The target is a YhcH/YjgK/YiaL family protein from Gammaproteobacteria.

Target sequence: MIIGHVDTLQLAGLPGVLLAILSRPDCALSALQHRDDGRWQPEGEDWYCTIGPAMTQPGSQRHTEYHNDWLDIQLMLDGEEEINADPLPQVHPDFVEKKPDLFIVPSPHLTQSIRLLPGYFAVLFPGEPHQALCAVGQPAGVRKAVFKIPRTLISENM

Starting minibinder sequence: SRYRRAFIDFLADPANRRHFERLAARLRARGDPDGSYDTLLALRAGPIVAARGDNPRRQRRAYEAFEEFLEVVAGDPDARLLRAALRRALRRHQ

The two are predicted to dock like this:
């Protein structure tokens, strides 16, 4: 997992493909903040971004998930959240695939806590468990951009 | 915009909060196999977040997305009451 801020992208140690994506003019913080809600995929790209509102909840009400075939870049646009996560994979064949490539971890062990404010992002690699949208204090509305990048894009363009 | 003001009035009514909580609880209790609970939370958050800014078009779109979803789940009596209350609040600002 990688934690960074859009004003210091080169300091985050991003793989070159992710640095290129986040360095696009249409992925600048202000550009994403002004973009309409919904799924967006630039022409000819294999990655996509979903922008929209979400509600934070107490961590006891938030599920923990991982992906096998996609990376997440979770970027805060408005508001704040806490993401609990761990760098050690917690993959098991019996875990429920609630949605395509979304696996639920029923009893997670999460040692890291990531606080996202506007302009901050977290990169979550395949297999990394994460519990997003945890409330900082009271439940609140946030607006976030979630990039989905195929894992093959990283291994092919290293 | 009038959408922002309507949603603020809608949220201020405790009856609407009670209707929302009942709807949300029923969607959550079913295990949310179609994602309706998660969608309800996200779409209710939309007008709240849009109200923090000064973009009237985003405020209108967020209001409309929430209202349209309440029609999708209008089989639930609390969803019907919420949609009616939301529309009534908007009429007060025309």
């Amino acid at each position: 997992m990688i934690i960074g801020h859009v004003d210091t992208l080169q300091l985050a140690g991003l793989p070159g493909v992710l640095l290129a994506i986040l360095s696009r003019p249409d992925c600048a913080l202000s550009a994403l903040q002004h973009r309409d809600d919904g799924r967006w995929q630039p022409e000819g790209e294999d990655w996509y971004c979903t922008i929209g509102p979400a509600m934070t909840q107490p961590g006891s009400q938030r599920h923990t998930e991982y992906h096998n075939d996609w990376l997440d870049i979770q970027l805060m646009l408005d508001g704040e959240e806490e993401i609990n996560a761990d760098p050690l994979p917690q993959v098991h064949p019996d875990f429920v695939e609630k949605k395509p490539d979304l696996f639920i971890v029923p009893s997670p062990h999460l040692t890291q806590s990531i606080r996202l404010l506007p302009g901050y992002f977290a990169v979550l690699f395949p297999g990394e468990p994460h519990q997003a949208l945890c409330a900082v204090g009271q439940p609140a509305g946030v607006r976030k951009a979630v990039f989905k990048i195929p894992r093959t894009l990283i291994s092919e363009n290293m | 915009s009038r959408y922002r003001r309507a949603f603020i009035d809608f949220l201020a009514d405790p009856a609407n909060r009670r209707h929302f909580e009942r709807l949300a609880a029923r969607l959550r209790a079913r295990g949310d196999p179609d994602g309706s609970y998660d969608t309800l939370l996200a779409l209710r958050a939309g007008p709240i977040v849009a109200a923090r800014g000064d973009n009237p078009r985003r405020q209108r779109r967020a209001y409309e997305a929430f209202e349209e979803f309440l029609e999708v789940v209008a089989g639930d009596p609390d969803a019907r009451l919420l949609r009616a209350a939301l529309r009534r609040a908007l009429r007060r600002h025309q």

The structures and binding effects described here may be plausible, but all were computed and none measured.

## Design 1: A42Y/P47V

With A42Y/P47V, predicted affinity was far higher than for the starting sequence. Both positions lie in the binder's third helix. A42 had only grazed target P53 and A54, whereas the larger tyrosine rested against P53. Position 47 made no lasting contact in either form, although removing a proline can make a helix more regular. Elsewhere, binder I48 gained contact with target M55, and binder V49 lost contact with target D78. Either mutation could account for the gain, and the pair went forward in the new parent sequence.

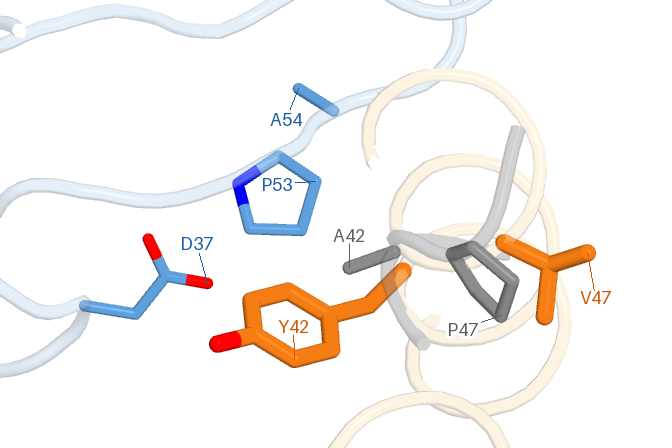
A42Y/P47V near target D37, P53 and A54, with old side chains in gray, new ones in orange and target residues in blue. These views use one predicted model apiece and draw its polar contacts as dashes; the description keeps to bonds found in a majority of the models.

## Design 2: H19F

H19F, in the binder's second helix, left predicted affinity essentially unchanged. Neither histidine nor phenylalanine made steady contact with the target, so the more hydrophobic ring apparently had nothing to engage across the interface. The parent sequence kept H19.

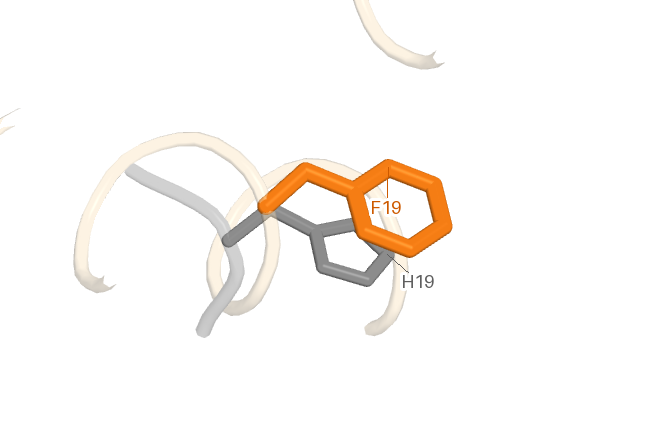
H19F, with no target residue close enough to be drawn.

## Design 3: V49Q

The third-helix mutant V49Q was predicted to bind far worse than the parent sequence. Valine had sat against target strand residues G141, V142 and R143, and with glutamine the binder could not be placed reliably. A longer, polar side chain probably suits this spot poorly, since burying an amide is costly unless it finds good hydrogen bond partners. V49 stayed.

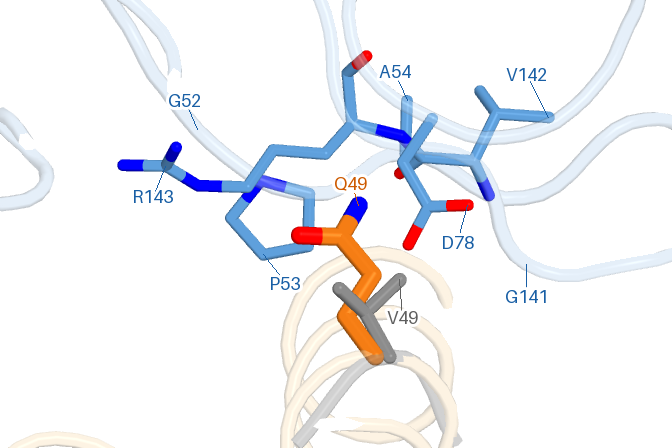
V49Q laid onto the parent's pose, with target residues including G141, V142 and R143.

## Design 4: R28H/R52Q

R28H/R52Q was computed to be strongly unfavorable. In the parent sequence, R28 in the second helix leaned on target Q61, while R52 in the third formed a salt bridge with target D78 and a hydrogen bond to the backbone of target G141. The mutant had no dependable binding mode and was dropped. Losing the charge opposite D78 is a likely cause, though this design did not separate the two mutations.

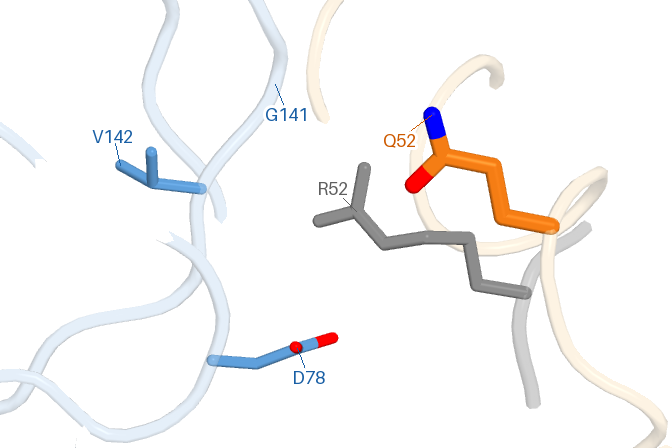
R52Q beside target D78, G141 and V142.

## Design 5: R28T/A45W

Predicted affinity was much lower with R28T/A45W. Binder R28 had touched target Q61, and A45, in the third helix, had fitted closely against target P53, A54 and M55. No convincing complex emerged for the mutant. Tryptophan may be too bulky where the helix approaches this strand so closely, but the threonine could also have contributed. Neither mutation was kept.

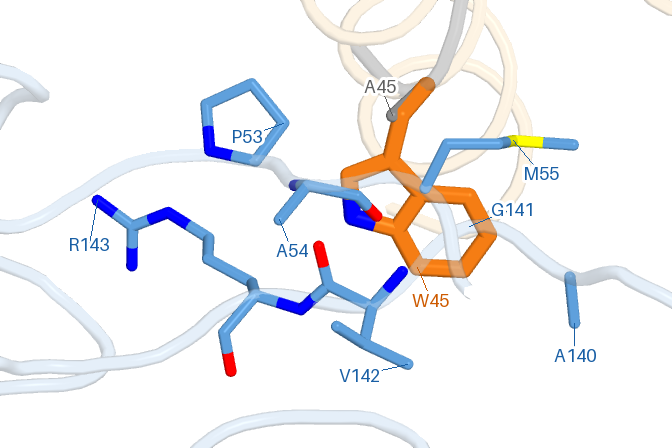
A45W overlaid on the parent's pose, with target residues including P53, A54 and M55.

## Design 6: R57I

R57I, in the binder's fourth helix, was about level with the parent sequence by the score. Arginine had formed a salt bridge with D36 in a target loop, and isoleucine made no stable contact. Binder R61 also paired with D36, which may explain why this bridge was dispensable. With nothing gained, R57 remained.

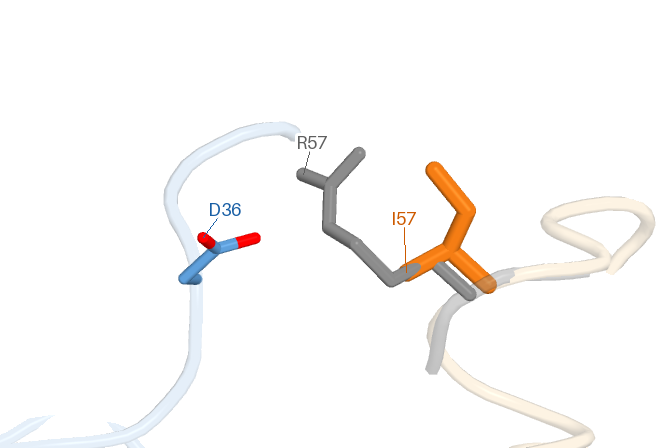
R57I next to target D36.

## Design 7: R44Y

The R44Y design was predicted to bind better. At this third-helix position, arginine had only brushed target M55, while tyrosine settled against it. Aromatic rings pair well with methionine's flexible, sulfur-containing side chain, so fuller nonpolar contact is a reasonable explanation. R44Y joined A42Y/P47V in the parent sequence.

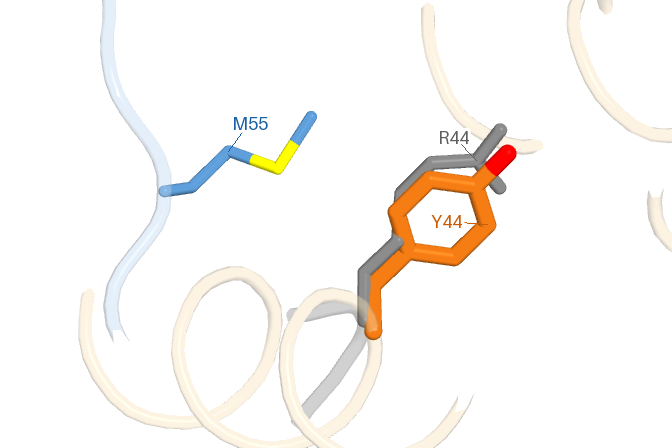
R44Y alongside target M55.

## Design 8: A45I/R52H

By the score, A45I/R52H was far inferior to the updated parent sequence. It altered both the binder's close fit against target P53, A54 and M55 and its polar links to target D78 and G141, and the modelled placement became uncertain. Branched isoleucine may crowd the first site, and histidine may fall short of the second. The pair was discarded without showing which mattered more.

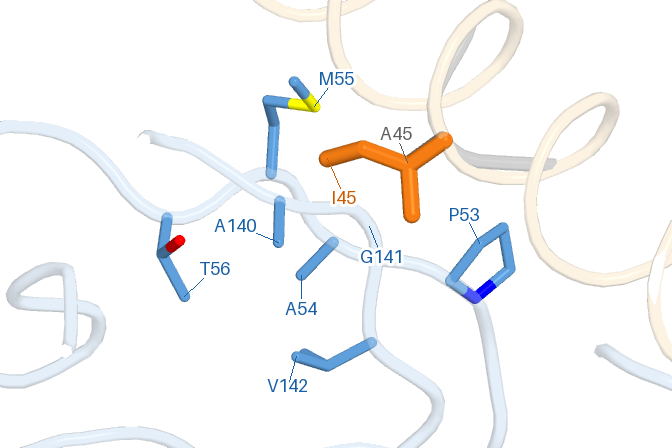
A45I superimposed on the parent's pose, with target residues including P53, A54 and M55.

## Design 9: R17M/R52H

Combining R17M with R52H lowered predicted affinity sharply. Binder R17, in the second helix, had made only glancing contact with target P139, whereas binder R52 had held both target D78 and the G141 backbone. The mutant found no well-defined position on the target. Those earlier contacts point to R52H as the likelier cause without proving it, and the parent sequence stood.

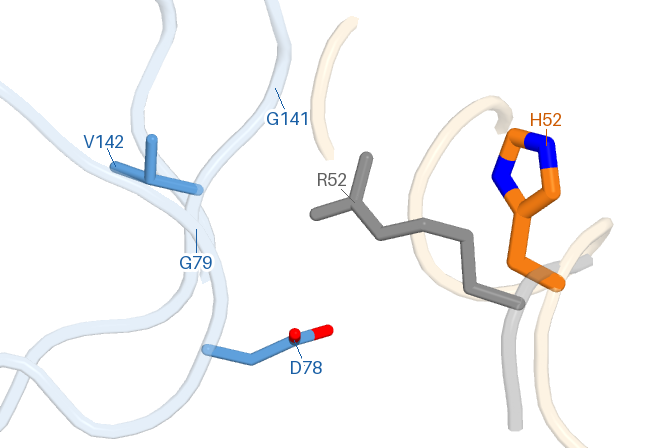
R52H near target D78, G79, G141 and V142.

## Design 10: Y42F/V49N

Y42F/V49N was predicted to bind much worse and was not retained. Phenylalanine preserved the contact with target P53. Asparagine gave up valine's fit against target V142 and R143, instead touching P53 and hydrogen bonding to the V142 backbone.

The changes spread further. Binder D38 and R58 gained salt bridges to target K98 and D36, respectively, and binder L41 met target Q57. Meanwhile, binder R57 lost its bridge to D36, and R58 lost its hydrogen bonds to the target backbone at Q33 and R35. As with V49Q, a polar residue at position 49 seems a poor substitute for valine, although the missing tyrosine hydroxyl may also have mattered.

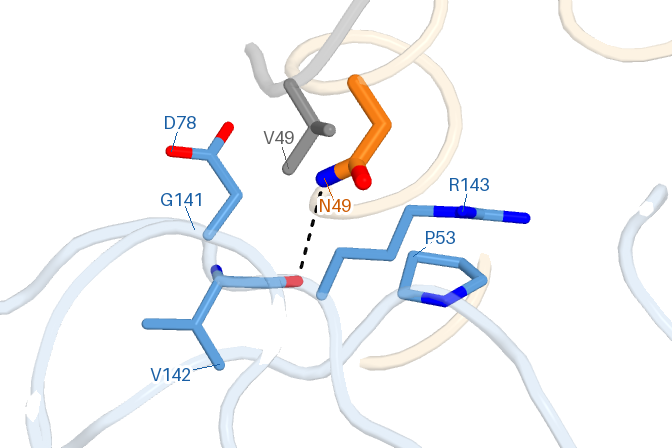
V49N among target P53, D78, G141, V142 and R143.

## Design 11: R28A

R28A was computed to be roughly neutral. Trimming this second-helix arginine to alanine removed its contact with target Q61 and added no other, suggesting that the contact contributed little. It also makes R52Q and A45W the stronger suspects in designs 4 and 5. The parent sequence was unchanged.

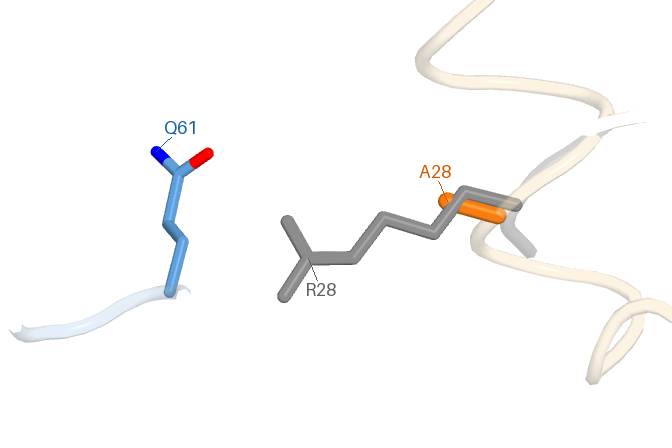
R28A opposite target Q61.

## Design 12: R28L

With R28L, predicted affinity was about the same as for the parent sequence. Like alanine, leucine did not maintain the contact with target Q61, so its extra hydrophobic surface apparently went unused at the interface. R28 was retained.

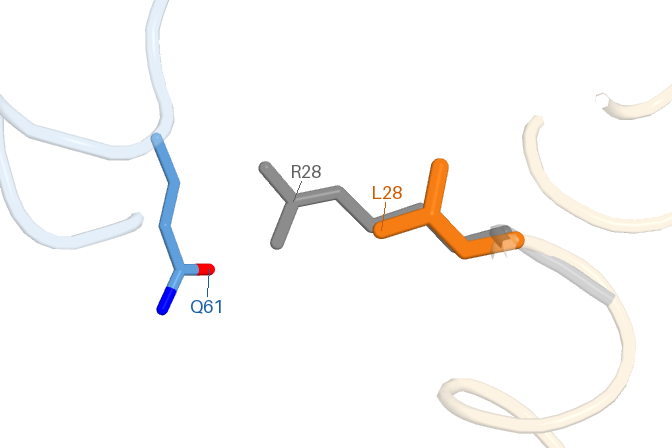
R28L shown with target Q61.

## Design 13: Y44L/A45K

The neighboring mutations Y44L/A45K were computed to be highly unfavorable. Binder Y44 and A45 had both lain against target M55, with A45 also meeting P53 and A54, and the mutant gave no trustworthy bound arrangement. Lysine would bring length and charge to a space that had held a methyl group, while leucine would remove the ring beside M55. Either could have hurt, and both were set aside.

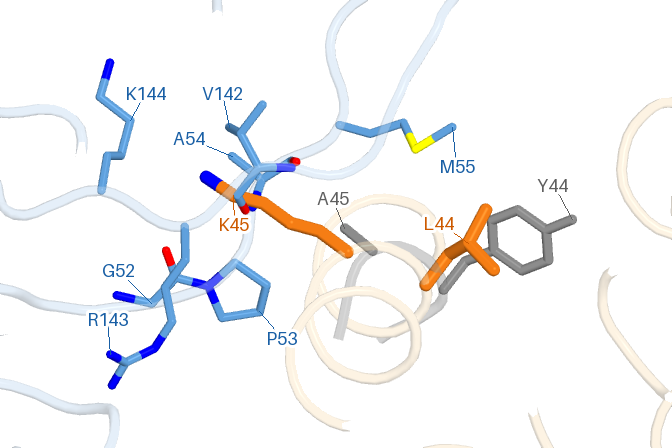
Y44L/A45K laid onto the parent's pose, with target residues including P53, A54 and M55.

## Design 14: D38N/A45Q

D38N/A45Q, both in the third helix, gave a far lower predicted affinity. Binder D38 had only skimmed target K99, while binder A45 had been tucked against target P53, A54 and M55. How the mutant would sit was unclear, and it was not carried forward. Crowding by glutamine would fit the other results at position 45, though each of those designs also carried a second mutation.

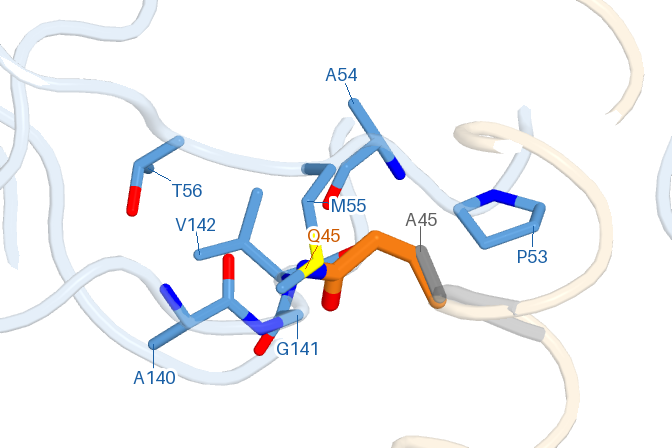
A45Q overlaid on the parent's pose, with target residues including P53, A54 and M55.

## Design 15: R52H

On its own, R52H was predicted to bind far worse. The binder could no longer be positioned with confidence once it lacked the arginine linking it to target D78 and the G141 backbone. Histidine is shorter and mostly uncharged at neutral pH, so it probably cannot replace those interactions. This mutation alone could explain the losses in designs 8 and 9, which therefore say little about A45I or R17M. R52 stayed.

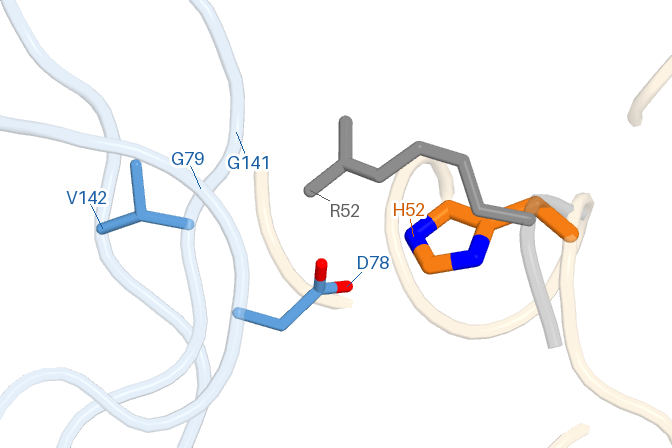
R52H with target D78, G79, G141 and V142.

## Design 16: R17A/R28Y

R17A/R28Y was markedly inferior by the score. Alanine lost the faint contact with target P139, while tyrosine kept the one with target Q61. Elsewhere, binder F20 met target M55, binder D32 formed a salt bridge with target K98, and binder Y37 hydrogen bonded to the Q61 backbone. In exchange, binder V49, R57 and R58 lost their respective contacts with target V142, D36 and Q33.

This pattern suggests that the binder shifted to a less favorable seating. The contacts do not reveal which mutation drove it, and neither was kept.

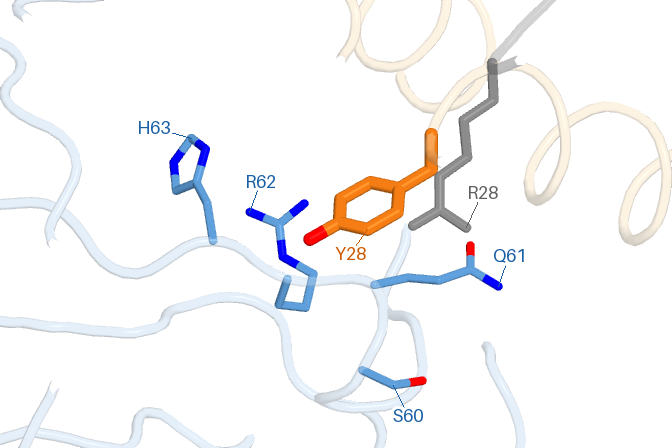
R28Y beside target S60, Q61, R62 and H63.

## Design 17: Y42R

Predicted affinity was higher with Y42R, which was carried forward. Arginine lay against target P53 just as tyrosine had, so the contacts alone do not explain the gain. Its long aliphatic stem may preserve the fit while its positive charge complements nearby target D37, although no salt bridge was seen there.

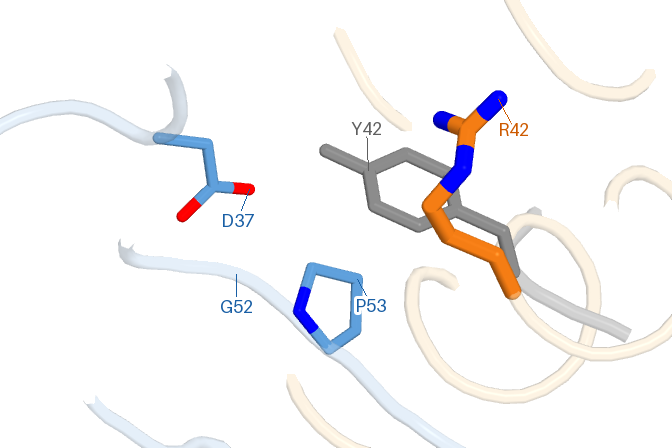
Y42R near target D37, G52 and P53.

## What the target wants

The best design overall was design 17, carrying A42R/R44Y/P47V relative to the start. It was predicted to bind far better than the starting minibinder, and its interface was modelled with confidence.

Final sequence: SRYRRAFIDFLADPANRRHFERLAARLRARGDPDGSYDTLLRLYAGVIVAARGDNPRRQRRAYEAFEEFLEVVAGDPDARLLRAALRRALRRHQ

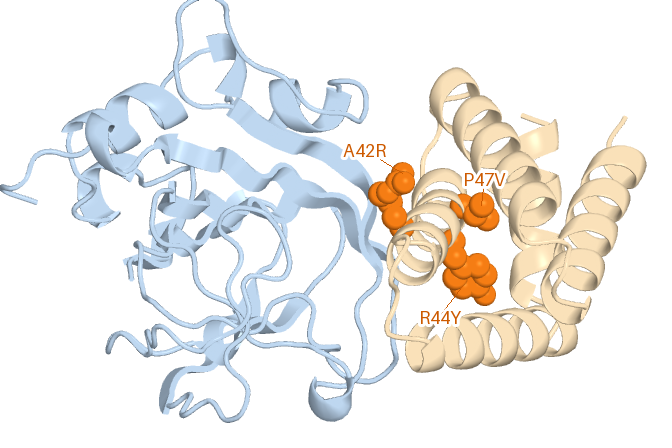
The whole final complex, with the target in pale blue, the binder in pale orange and side chains that differ from the start as orange spheres.

The predictions favor a binder whose third helix lies closely against the target strands at P53 to M55 and G141 to R143. The clearest preferences are for arginine at binder position 52, reaching target D78 and the G141 backbone, and a compact nonpolar residue such as valine at binder position 49. Alanine also appears preferred at 45, although that position was never mutated alone.

Around this core, the predictions favor tyrosine at binder position 44, joining binder L41 and I48 around target M55, and a long side chain at 42 against target P53, with arginine the best of those tried. Valine in place of proline at binder position 47 may support the helix, but its contribution was not isolated. The fourth helix adds polar contacts to target Q33, R35 and D36, though the salt bridge from binder R57 seemed expendable. The single mutations at binder positions 19 and 28 likewise changed little.

For predicted affinity, the things to avoid are a shorter, uncharged residue at 52, a polar amide at 49 and, probably, added bulk at 45. Designs that gained contacts elsewhere while disturbing this core still fared much worse.